Client: A glutamate, flanked by a threonine and a leucine on one strand, marks the binding site on my target, an ABM domain-containing protein.

The target sequence is: MLIVLAEANLGEGALDAGRDAFPAMVEASRAEEGCLGYSYAVDILDASKFVIVEKWVDDAALAFHFQTPHMAKFQQALQGLDIEITELAKYQADDGSPLM

The starting antibody Fv is: VH: EVQLVQSGAEVKKPGSSVKVSCKASGYDFTLAAIHWVRQAPGQGLEWIGEILPALGIIKYNQKFKDRATLTVDKSTSTAYMELSSLRSEDTAVYYCARSIVRVDFGGADVWGQGTLVTVSS VL: DIQMTQSPSSVSASVGDRVTITCKASQSIGIRLAWYQQKPGKSPKLLIYKGGNLYSGVPSRFSDSGSGTDFTLTISSLQPEDFATYFCQQHYNGQMTFGGGTKVEIK

The predicted pose of the binder on its target:
């Protein structure tokens, strides 16, 4: 399984300006067959900090995700937003174990 | 091995456009930023802009914002820089360079070989 | 925009010399500075990133110091392969701005 962790800094008004684009992207991404999880969150201590957590079945699923029509639409919406991506990395992970 | 391989040298007339390609290999192209930097003969390095392929986020140096266009083709792991309305002052070597998107990292760790663009009348 | 002023523009030195190159930012950039080496006809190579972090494969004779606005690259004992042009680069606020370069020449 792949885990993608990302963080972004939102400029003033960017969260509101993306109020349609962010939920649309999350909903469409969660609907992908290879998507095991997809969430956007705001840091509770820093309203300008966006935290992104994604889970994908494998590298092929992640590659497909970047070529979907909803990704292309999202990329267009982002052109007008004051957003800076500060972390973006993928991690190979097992399925996890119960916490004790 | 991470590599960036650029298209060949070009000779252009003033007023035309040039599109330089930068093919990436050896890493996940979508998850790292591509910068474009140019160097005029005998001069220093000048940043043109940055594109993050994962999200299509583009930042431009304001000097180039009206003439430069950064794009990517994720299916071929290739970045493109197009510069329009060329002038003799645009004669330079154009580089692409990769930067990892991490808070604890900064700078471009892998560079293309450069593409000489000559603008002459 | 953040301007990077690099000095000297050139330095003549002999193998074994200690070489110091200075870079000054027009406003505070914290430790968000990188140093590059460039040889004629070649692409830049990353030496040091985010203040004090030596890039993989770079010899330990290269070091830097500074924070805020004033930064220094030091080559502790110059080697024949170190004759090149050196650039500082800031990456504060999601932009890249380079210093004008310092050419290290054989004396």
């Amino acid at each position: 399984m792949l885990i993608v962790l990302a963080e972004a800094n939102l400029g003033e008004g960017a969260l509101d300006a993306g109020r349609d684009a962010f939920p649309a992207m999350v909903e469409a991404s969660r609907a992908e067959e290879g998507c095991l999880g997809y969430s956007y969150a705001v840091d509770i201590l820093d309203a300008s900090k966006f935290v992104i957590v994604e889970k994908w079945v494998d590298d092929a699923a992640l590659a497909f995700h970047f070529q979907t029509p909803h990704m292309a639409k999202f990329q267009q919406a982002l052109q007008g937003l004051d957003i800076e991506i500060t972390e973006l990395a993928k991690y190979q992970a097992d399925d996890g174990s119960p916490l004790m | 091995e991470v590599q960036l391989v650029q298209s060949g040298a070009e000779v252009k007339k003033p007023g035309s456009s040039v599109k330089v390609s930068c093919k990436a290999s050896g890493y996940d192209f979508t998850l790292a930023a591509i910068h474009w930097v140019r160097q005029a003969p005998g001069q220093g390095l000048e940043w043109i802009g940055e594109i993050l392929p994962a999200l299509g986020i583009i930042k431009y140096n304001q000097k180039f914002k009206d003439r430069a266009t950064l794009t990517v083709d994720k299916s071929t792991s290739t970045a493109y820089m197009e510069l329009s309305s060329l002038r003799s002052e645009d004669t330079a070597v154009y580089y692409c360079a990769r930067s990892i998107v991490r808070v604890d990292f900064g700078g471009a760790d892998v560079w293309g070989q450069g593409t000489l663009v000559t603008v002459s009348s | 925009d953040i301007q990077m002023t690099q000095s000297p523009s050139s330095v003549s030195a002999s193998v074994g010399d200690r070489v110091t190159i200075t870079c000054k930012a027009s406003q505070s950039i914290g430790i968000r500075l990188a140093w590059y080496q460039q040889k004629p006809g070649k692409s830049p190579k990353l030496l040091i990133y985010k203040g004090g972090n030596l890039y993989s494969g770079v010899p330990s004779r290269f070091s830097d110091s500074g924070s805020g606005t004033d930064f220094t690259l030091t080559i502790s004992s110059l080697q024949p392969e170190d004759f090149a042009t050196y650039f500082c680069q800031q990456h504060y606020n999601g932009q890249m701005t380079f210093g004008g370069g310092t050419k290290v020449e054989i004396k």

Consultant: That glutamate is E87. The structures and outcomes here are all computed from modelled interfaces, not measured. Numbering runs sequentially along each chain, with no antibody scheme. Binder residues carry VH or VL, and residues without a prefix are the target's.

At the start, VH R102 forms a salt bridge with E87, while VH V101 and VH V103 pair their backbones with the same strand. VH L55 and VH I57 lie between I85 on the strand and L78 on a helix. Each variant is compared with the parent sequence, meaning the best design so far.

Client: In which direction do VH L55M and VH R102N together shift affinity?

Consultant: Downward; predicted affinity drops sharply. In the parent sequence, VH L55 nestles against F74, L78 and I85, and VH R102 pairs with E87. Methionine is more flexible than leucine and asparagine has no charge, so either could be costly. The variant cannot be placed reliably on the target, which leaves its new contacts unknown.

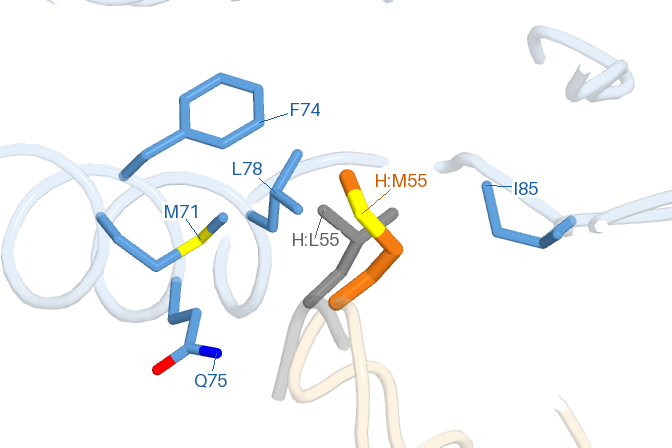
VH L55M is shown near M71, F74, Q75, L78 and I85, with the old side chain gray, the new one orange and target residues blue. These views use one predicted model apiece and draw its polar contacts as dashes; the text follows the consensus of the predictions, so the two can differ.

Client: Is a variant with VH D28F and VH L55W predicted to bind more weakly than the parent sequence, or more strongly?

Consultant: More weakly, most likely. Phenylalanine cannot form the salt bridge that VH D28 makes with K90, and tryptophan may be too bulky for the leucine's place among F74, L78 and I85. Both explanations are inferences, since no dependable binding geometry emerges.

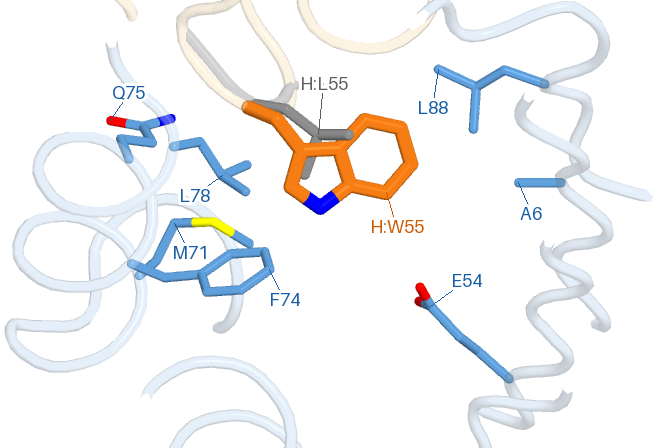
VH L55W is shown with target residues including M71, F74, L78 and L88.

Client: Is binding diminished with VH I57F and VH R102H?

Consultant: Yes, greatly, according to the prediction. VH I57 rests against L78 and I85, where a rigid ring may fit poorly. Histidine, shorter than arginine and mostly neutral, is an unlikely substitute in the E87 salt bridge. The variant's placement is uncertain, and neither replacement can be singled out.

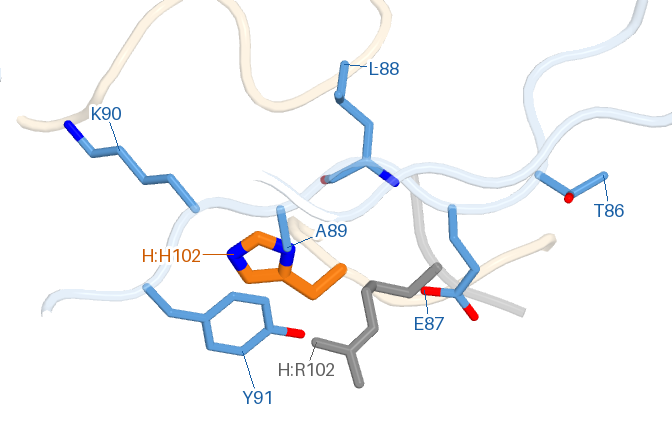
VH R102H, overlaid on the parent sequence's pose, appears beside target residues T86 through Y91.

Client: How does VH A33R change predicted affinity?

Consultant: It probably raises it a great deal. The alanine has no lasting contact with the target, whereas arginine reaches the backbone of I85 and forms a hydrogen bond. A long donor side chain seems to satisfy a backbone carbonyl that alanine cannot serve. This replacement enters the parent sequence.

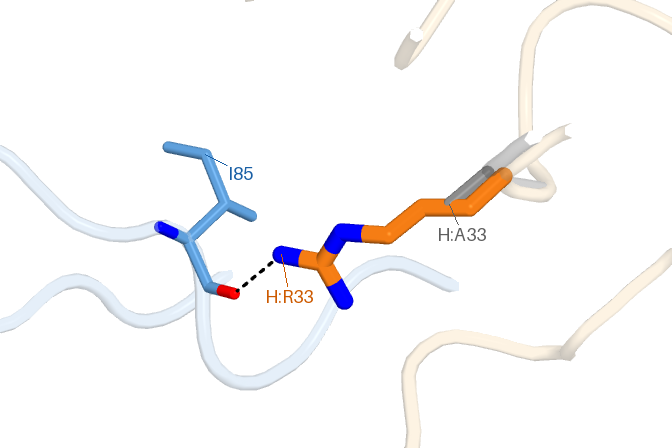
VH A33R is shown with target residue I85.

Client: Would VH A54V with VH K59N be worth keeping for binding purposes?

Consultant: No, predicted binding declines steeply. Valine keeps the alanine's contact with F66 and its backbone hydrogen bond to Q75, but VH L31 slips off F66. Asparagine gives up the salt bridge that VH K59 makes with E84 in the current parent sequence. Crowding near F66, the lost charge pair or both could be responsible.

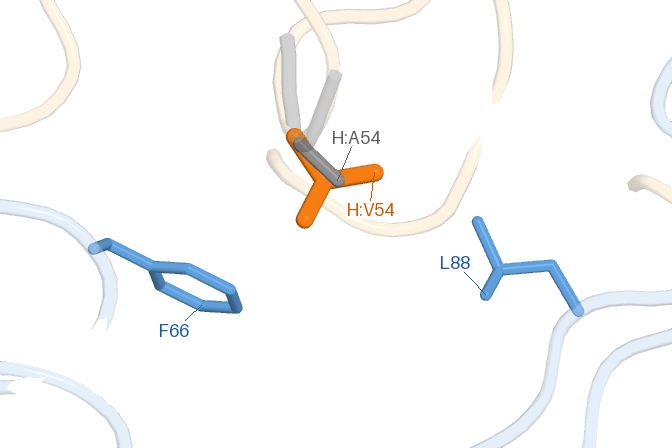
VH A54V is shown beside target residues F66 and L88.

Client: Which way does modelled affinity move with VH A54T and VH G56N?

Consultant: Downward; it likely drops. Both positions keep their backbone hydrogen bonds, to Q75 and Q79 respectively, and threonine touches L88 as well as F66. However, VH T30 and VH L31 lose contact with F66, and VH D28 stops leaning on K90. A branched residue at VH position 54 may displace its neighbours, though neither valine nor threonine is tested alone.

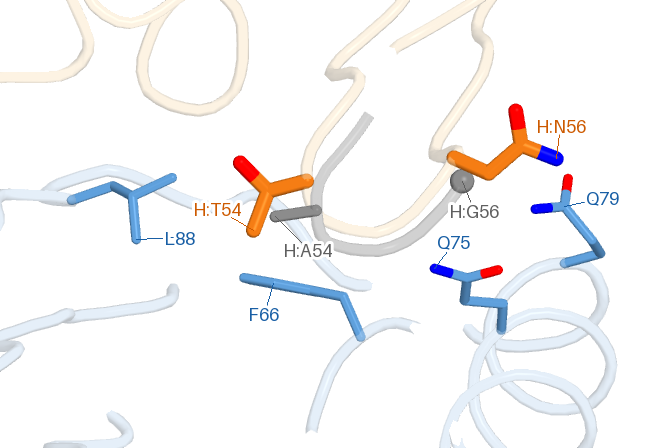
VH A54T and VH G56N appear with target residues F66, Q75, Q79 and L88.

Client: Would the variant with VH T30L and VH V103R be expected to bind more weakly or more strongly?

Consultant: More strongly, most likely. Leucine takes over the threonine's contact with F66, offering the ring a more hydrophobic partner. Arginine keeps the valine's contact with T86 and backbone hydrogen bond to E87, lies along E87 and adds a salt bridge to E7.

There are apparent costs: the arginine approaches the positive K49, the salt bridge from VH K59 to E84 goes, and so does the packing of VH D28 on K90 and VH L31 on F66. Both replacements are carried forward, with their separate contributions unknown.

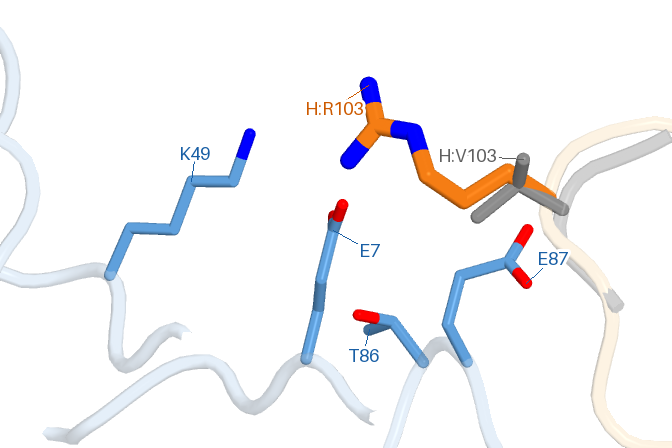
VH V103R is shown among target residues E7, K49, T86 and E87.

Client: Is binding diminished in the VH L52V variant?

Consultant: Yes, it is predicted to be. Leucine fits against both I85 and L88, while the shorter valine only grazes L88. VH I57 gains a contact with I83 and VH K74 a hydrogen bond to Q75, but these apparently do not make up for the lost hydrophobic reach.

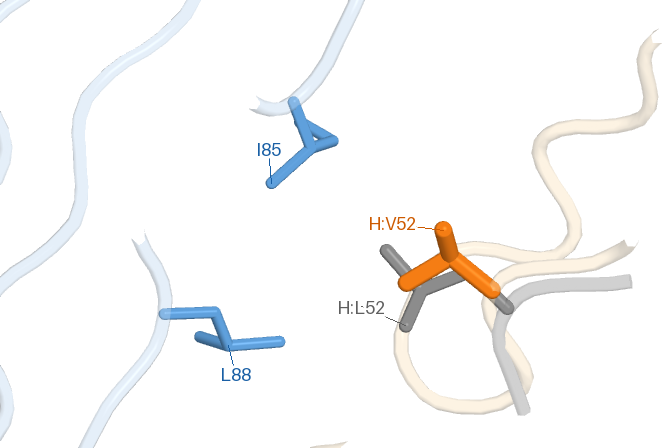
VH L52V is shown with target residues I85 and L88.

Client: What does VH L52V do to computed affinity when combined with VH P53T?

Consultant: The pair probably lowers it severely. Valine here contacts I85 but misses L88. Threonine, like the proline before it, merely brushes Q75, and VH K59 even regains its salt bridge with E84, so contacts do not readily explain the deeper drop. The proline may help hold the loop in shape.

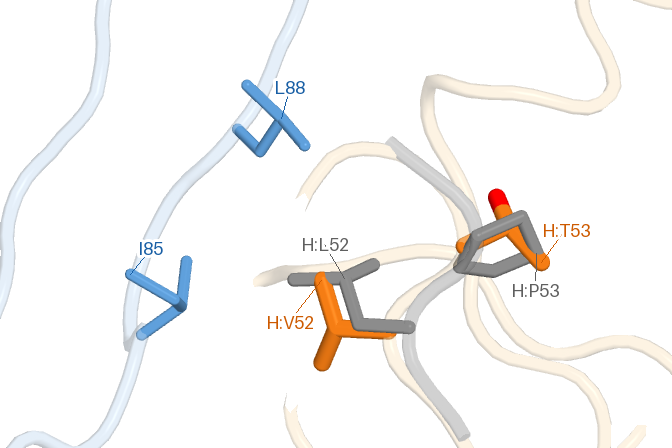
VH L52V and VH P53T appear with target residues I85 and L88.

Client: If VH L31E were adopted, would it be worth keeping?

Consultant: No, modelled binding falls a long way. Leucine lies against L88 and K90. Glutamate stays on K90 and hydrogen-bonds to its backbone, but leaves L88, and VH K74 loses its hydrogen bond to the F66 backbone. Despite the nearby lysine, no salt bridge forms, which suggests this spot needs hydrophobic cover more than an opposite charge.

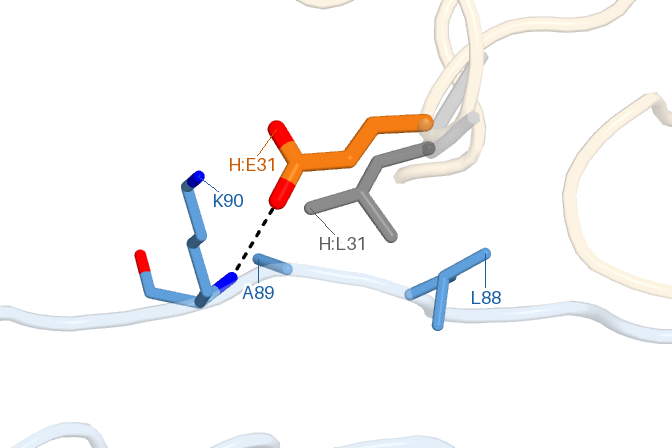
VH L31E is shown beside target residues L88, A89 and K90.

Client: In which direction does VL G94N shift predicted affinity?

Consultant: Neither; affinity is likely unchanged. Glycine hardly reaches E84, and asparagine settles against it. That extra contact brings no complementary charge and seems to be worth little, so the parent sequence keeps glycine.

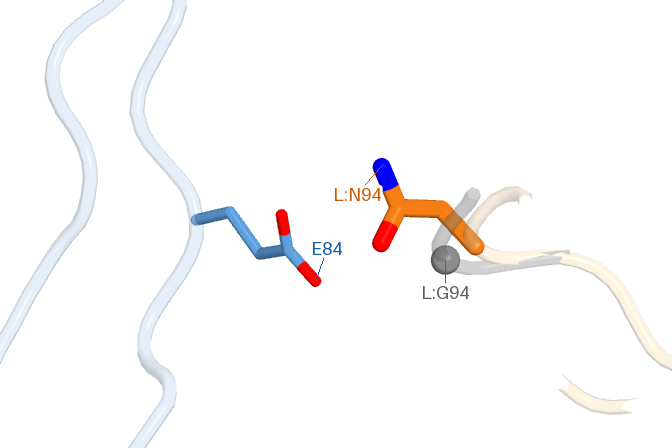
VL G94N is shown with target residue E84.

Client: Is a variant with VH V101W and VL G94F expected to be a weaker binder or a stronger one?

Consultant: Much weaker, most likely. VH V101 lies along I85 through L88 and makes a backbone-to-backbone hydrogen bond with L88. Tryptophan keeps only the contacts with T86 and E87, and VH R102 loses its salt bridge too. Phenylalanine meanwhile settles on E84 and T86. The bulky tryptophan plausibly disrupts the strand pairing, though its effect is not isolated.

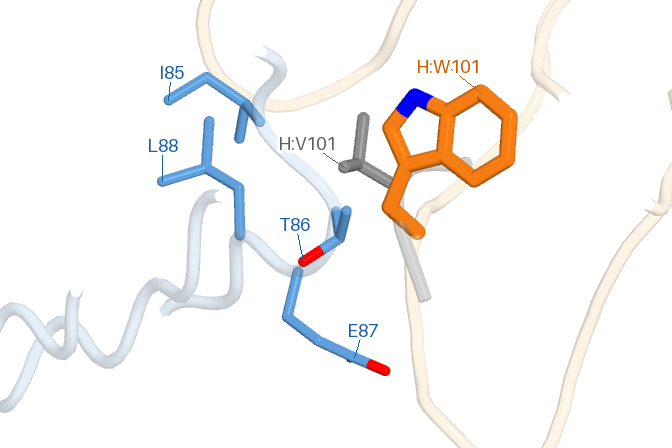
VH V101W is shown along target residues I85 through L88.

Client: Do VH G56L and VL H91R diminish binding?

Consultant: No, they are predicted to enhance it. Leucine trades the glycine's backbone hydrogen bond to Q79 for contact with Q75. Where the histidine has no consistent partner, arginine forms a salt bridge with E84, and VH D28 also leans on K90 again. Added surface on the helix and the new charge pair could each help, and both replacements join the parent sequence.

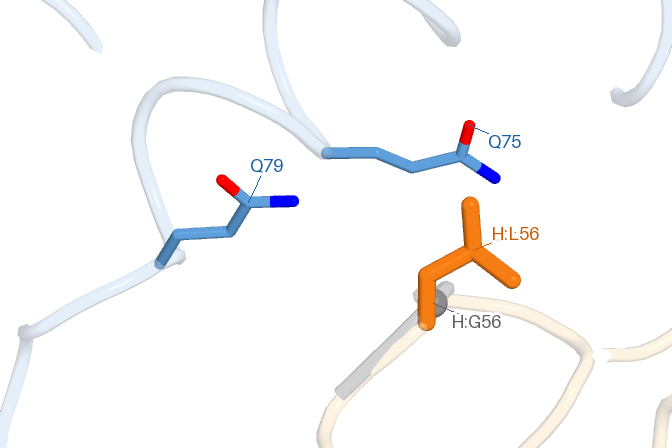
VH G56L is shown with target residues Q75 and Q79.

Client: How does VL G94M change modelled affinity?

Consultant: It probably leaves it about the same. In this parent sequence the glycine's backbone hydrogen-bonds to E84, and methionine substitutes side-chain contact with that residue. The exchange looks roughly even, and glycine stays.

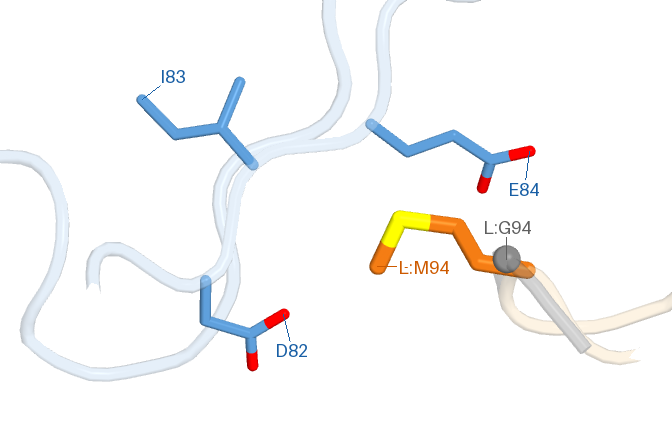
VL G94M appears near target residues D82, I83 and E84.

Client: Would VH R103E be worth adopting?

Consultant: Not especially; predicted binding barely changes, so arginine stays. Glutamate loses the salt bridge to E7, and VH R102 loses its own to E87, but the backbone hydrogen bonds to T86 and E87 survive. Relief from repulsion by K49 may offset the losses. Tolerance of a reversed charge suggests that the backbone matters most at this position.

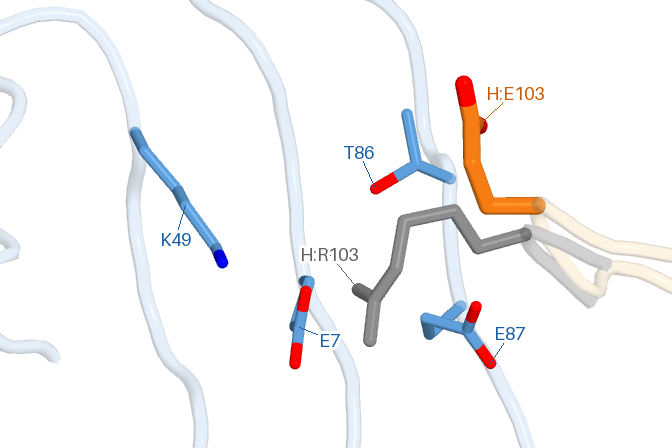
VH R103E is shown among target residues E7, K49, T86 and E87.

Client: Which way do VH R102I and VL R91N move computed affinity?

Consultant: Downward; it likely drops. VH R102 pairs with E87 and hydrogen-bonds to Y91, whereas isoleucine only skims E87. Asparagine abandons the salt bridge from VL R91 to E84, and VH R103 also loses E7. Poorer charge matching with these glutamates is the probable cause, though it cannot be divided between the replacements.

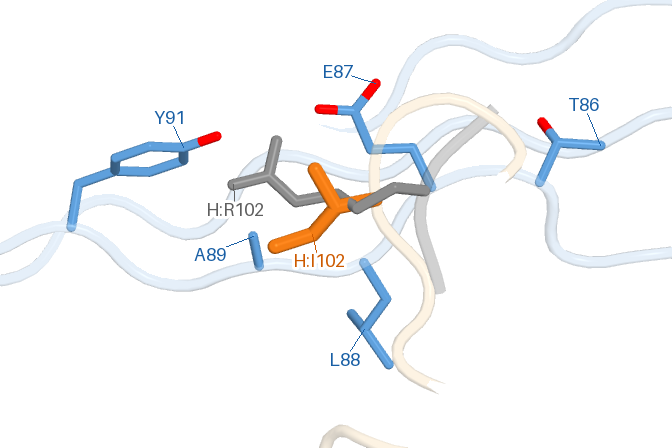
VH R102I is shown with target residues T86, E87, L88, A89 and Y91.

Client: Is the VH V101I variant predicted to bind more weakly than the parent sequence, or more strongly?

Consultant: Probably neither; the two are roughly equal. Isoleucine keeps the valine's contacts from I85 through L88 and the backbone pairing with L88, although VH R103 no longer rests on E87. The extra carbon seems to fit without adding anything, so valine is retained.

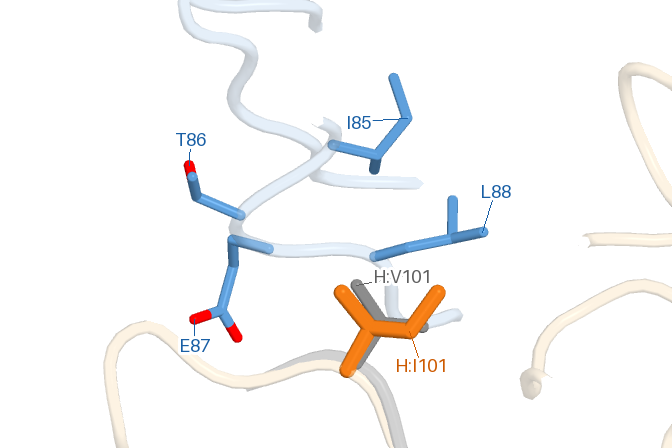
VH V101I is shown along target residues I85 through L88.

Client: Which design ranks highest overall?

Consultant: The one carrying VH T30L, VH A33R, VH G56L, VH V103R and VL H91R. It is predicted to bind far better than the start, and its interface is modelled with confidence.

Its sequence is: VH: EVQLVQSGAEVKKPGSSVKVSCKASGYDFLLARIHWVRQAPGQGLEWIGEILPALLIIKYNQKFKDRATLTVDKSTSTAYMELSSLRSEDTAVYYCARSIVRRDFGGADVWGQGTLVTVSS VL: DIQMTQSPSSVSASVGDRVTITCKASQSIGIRLAWYQQKPGKSPKLLIYKGGNLYSGVPSRFSDSGSGTDFTLTISSLQPEDFATYFCQQRYNGQMTFGGGTKVEIK

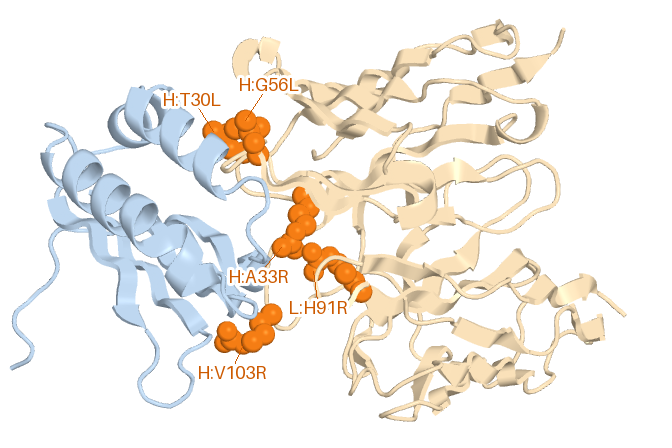
The whole final complex is shown with the target pale blue, the binder pale orange and the side chains that differ from the start as orange spheres.

Client: What does this target want from a binder?

Consultant: The predictions favor a binder that engages the backbone of the strand around E87. That means arginine at VH position 33 reaching I85, the clearest single gain, and valine or isoleucine at VH position 101 pairing with L88. VH position 103 extends the pairing and accepts either charge. For the strand's acidic side chains, they favor VH R102 facing E87 and VL R91 facing E84, though that evidence comes from paired replacements.

They also favor aliphatic side chains over the hydrophobic surface between strand and helices, most clearly VH L31 and VH L52 on L88. VH L30 on F66, VH L55 and VH I57 around L78 and I85, and VH L56 on Q75 complete that cover, with VH D28 pairing with K90 nearby. VL position 94 gains nothing from asparagine or methionine.

The predictions argue against a negative charge at VH position 31, a shorter side chain at VH position 52 and, alongside that shortening, loss of VH P53. Less directly, they discourage branching at VH position 54, large aromatics at VH positions 55, 57 and 101, and neutral replacements for the arginines facing E84 and E87.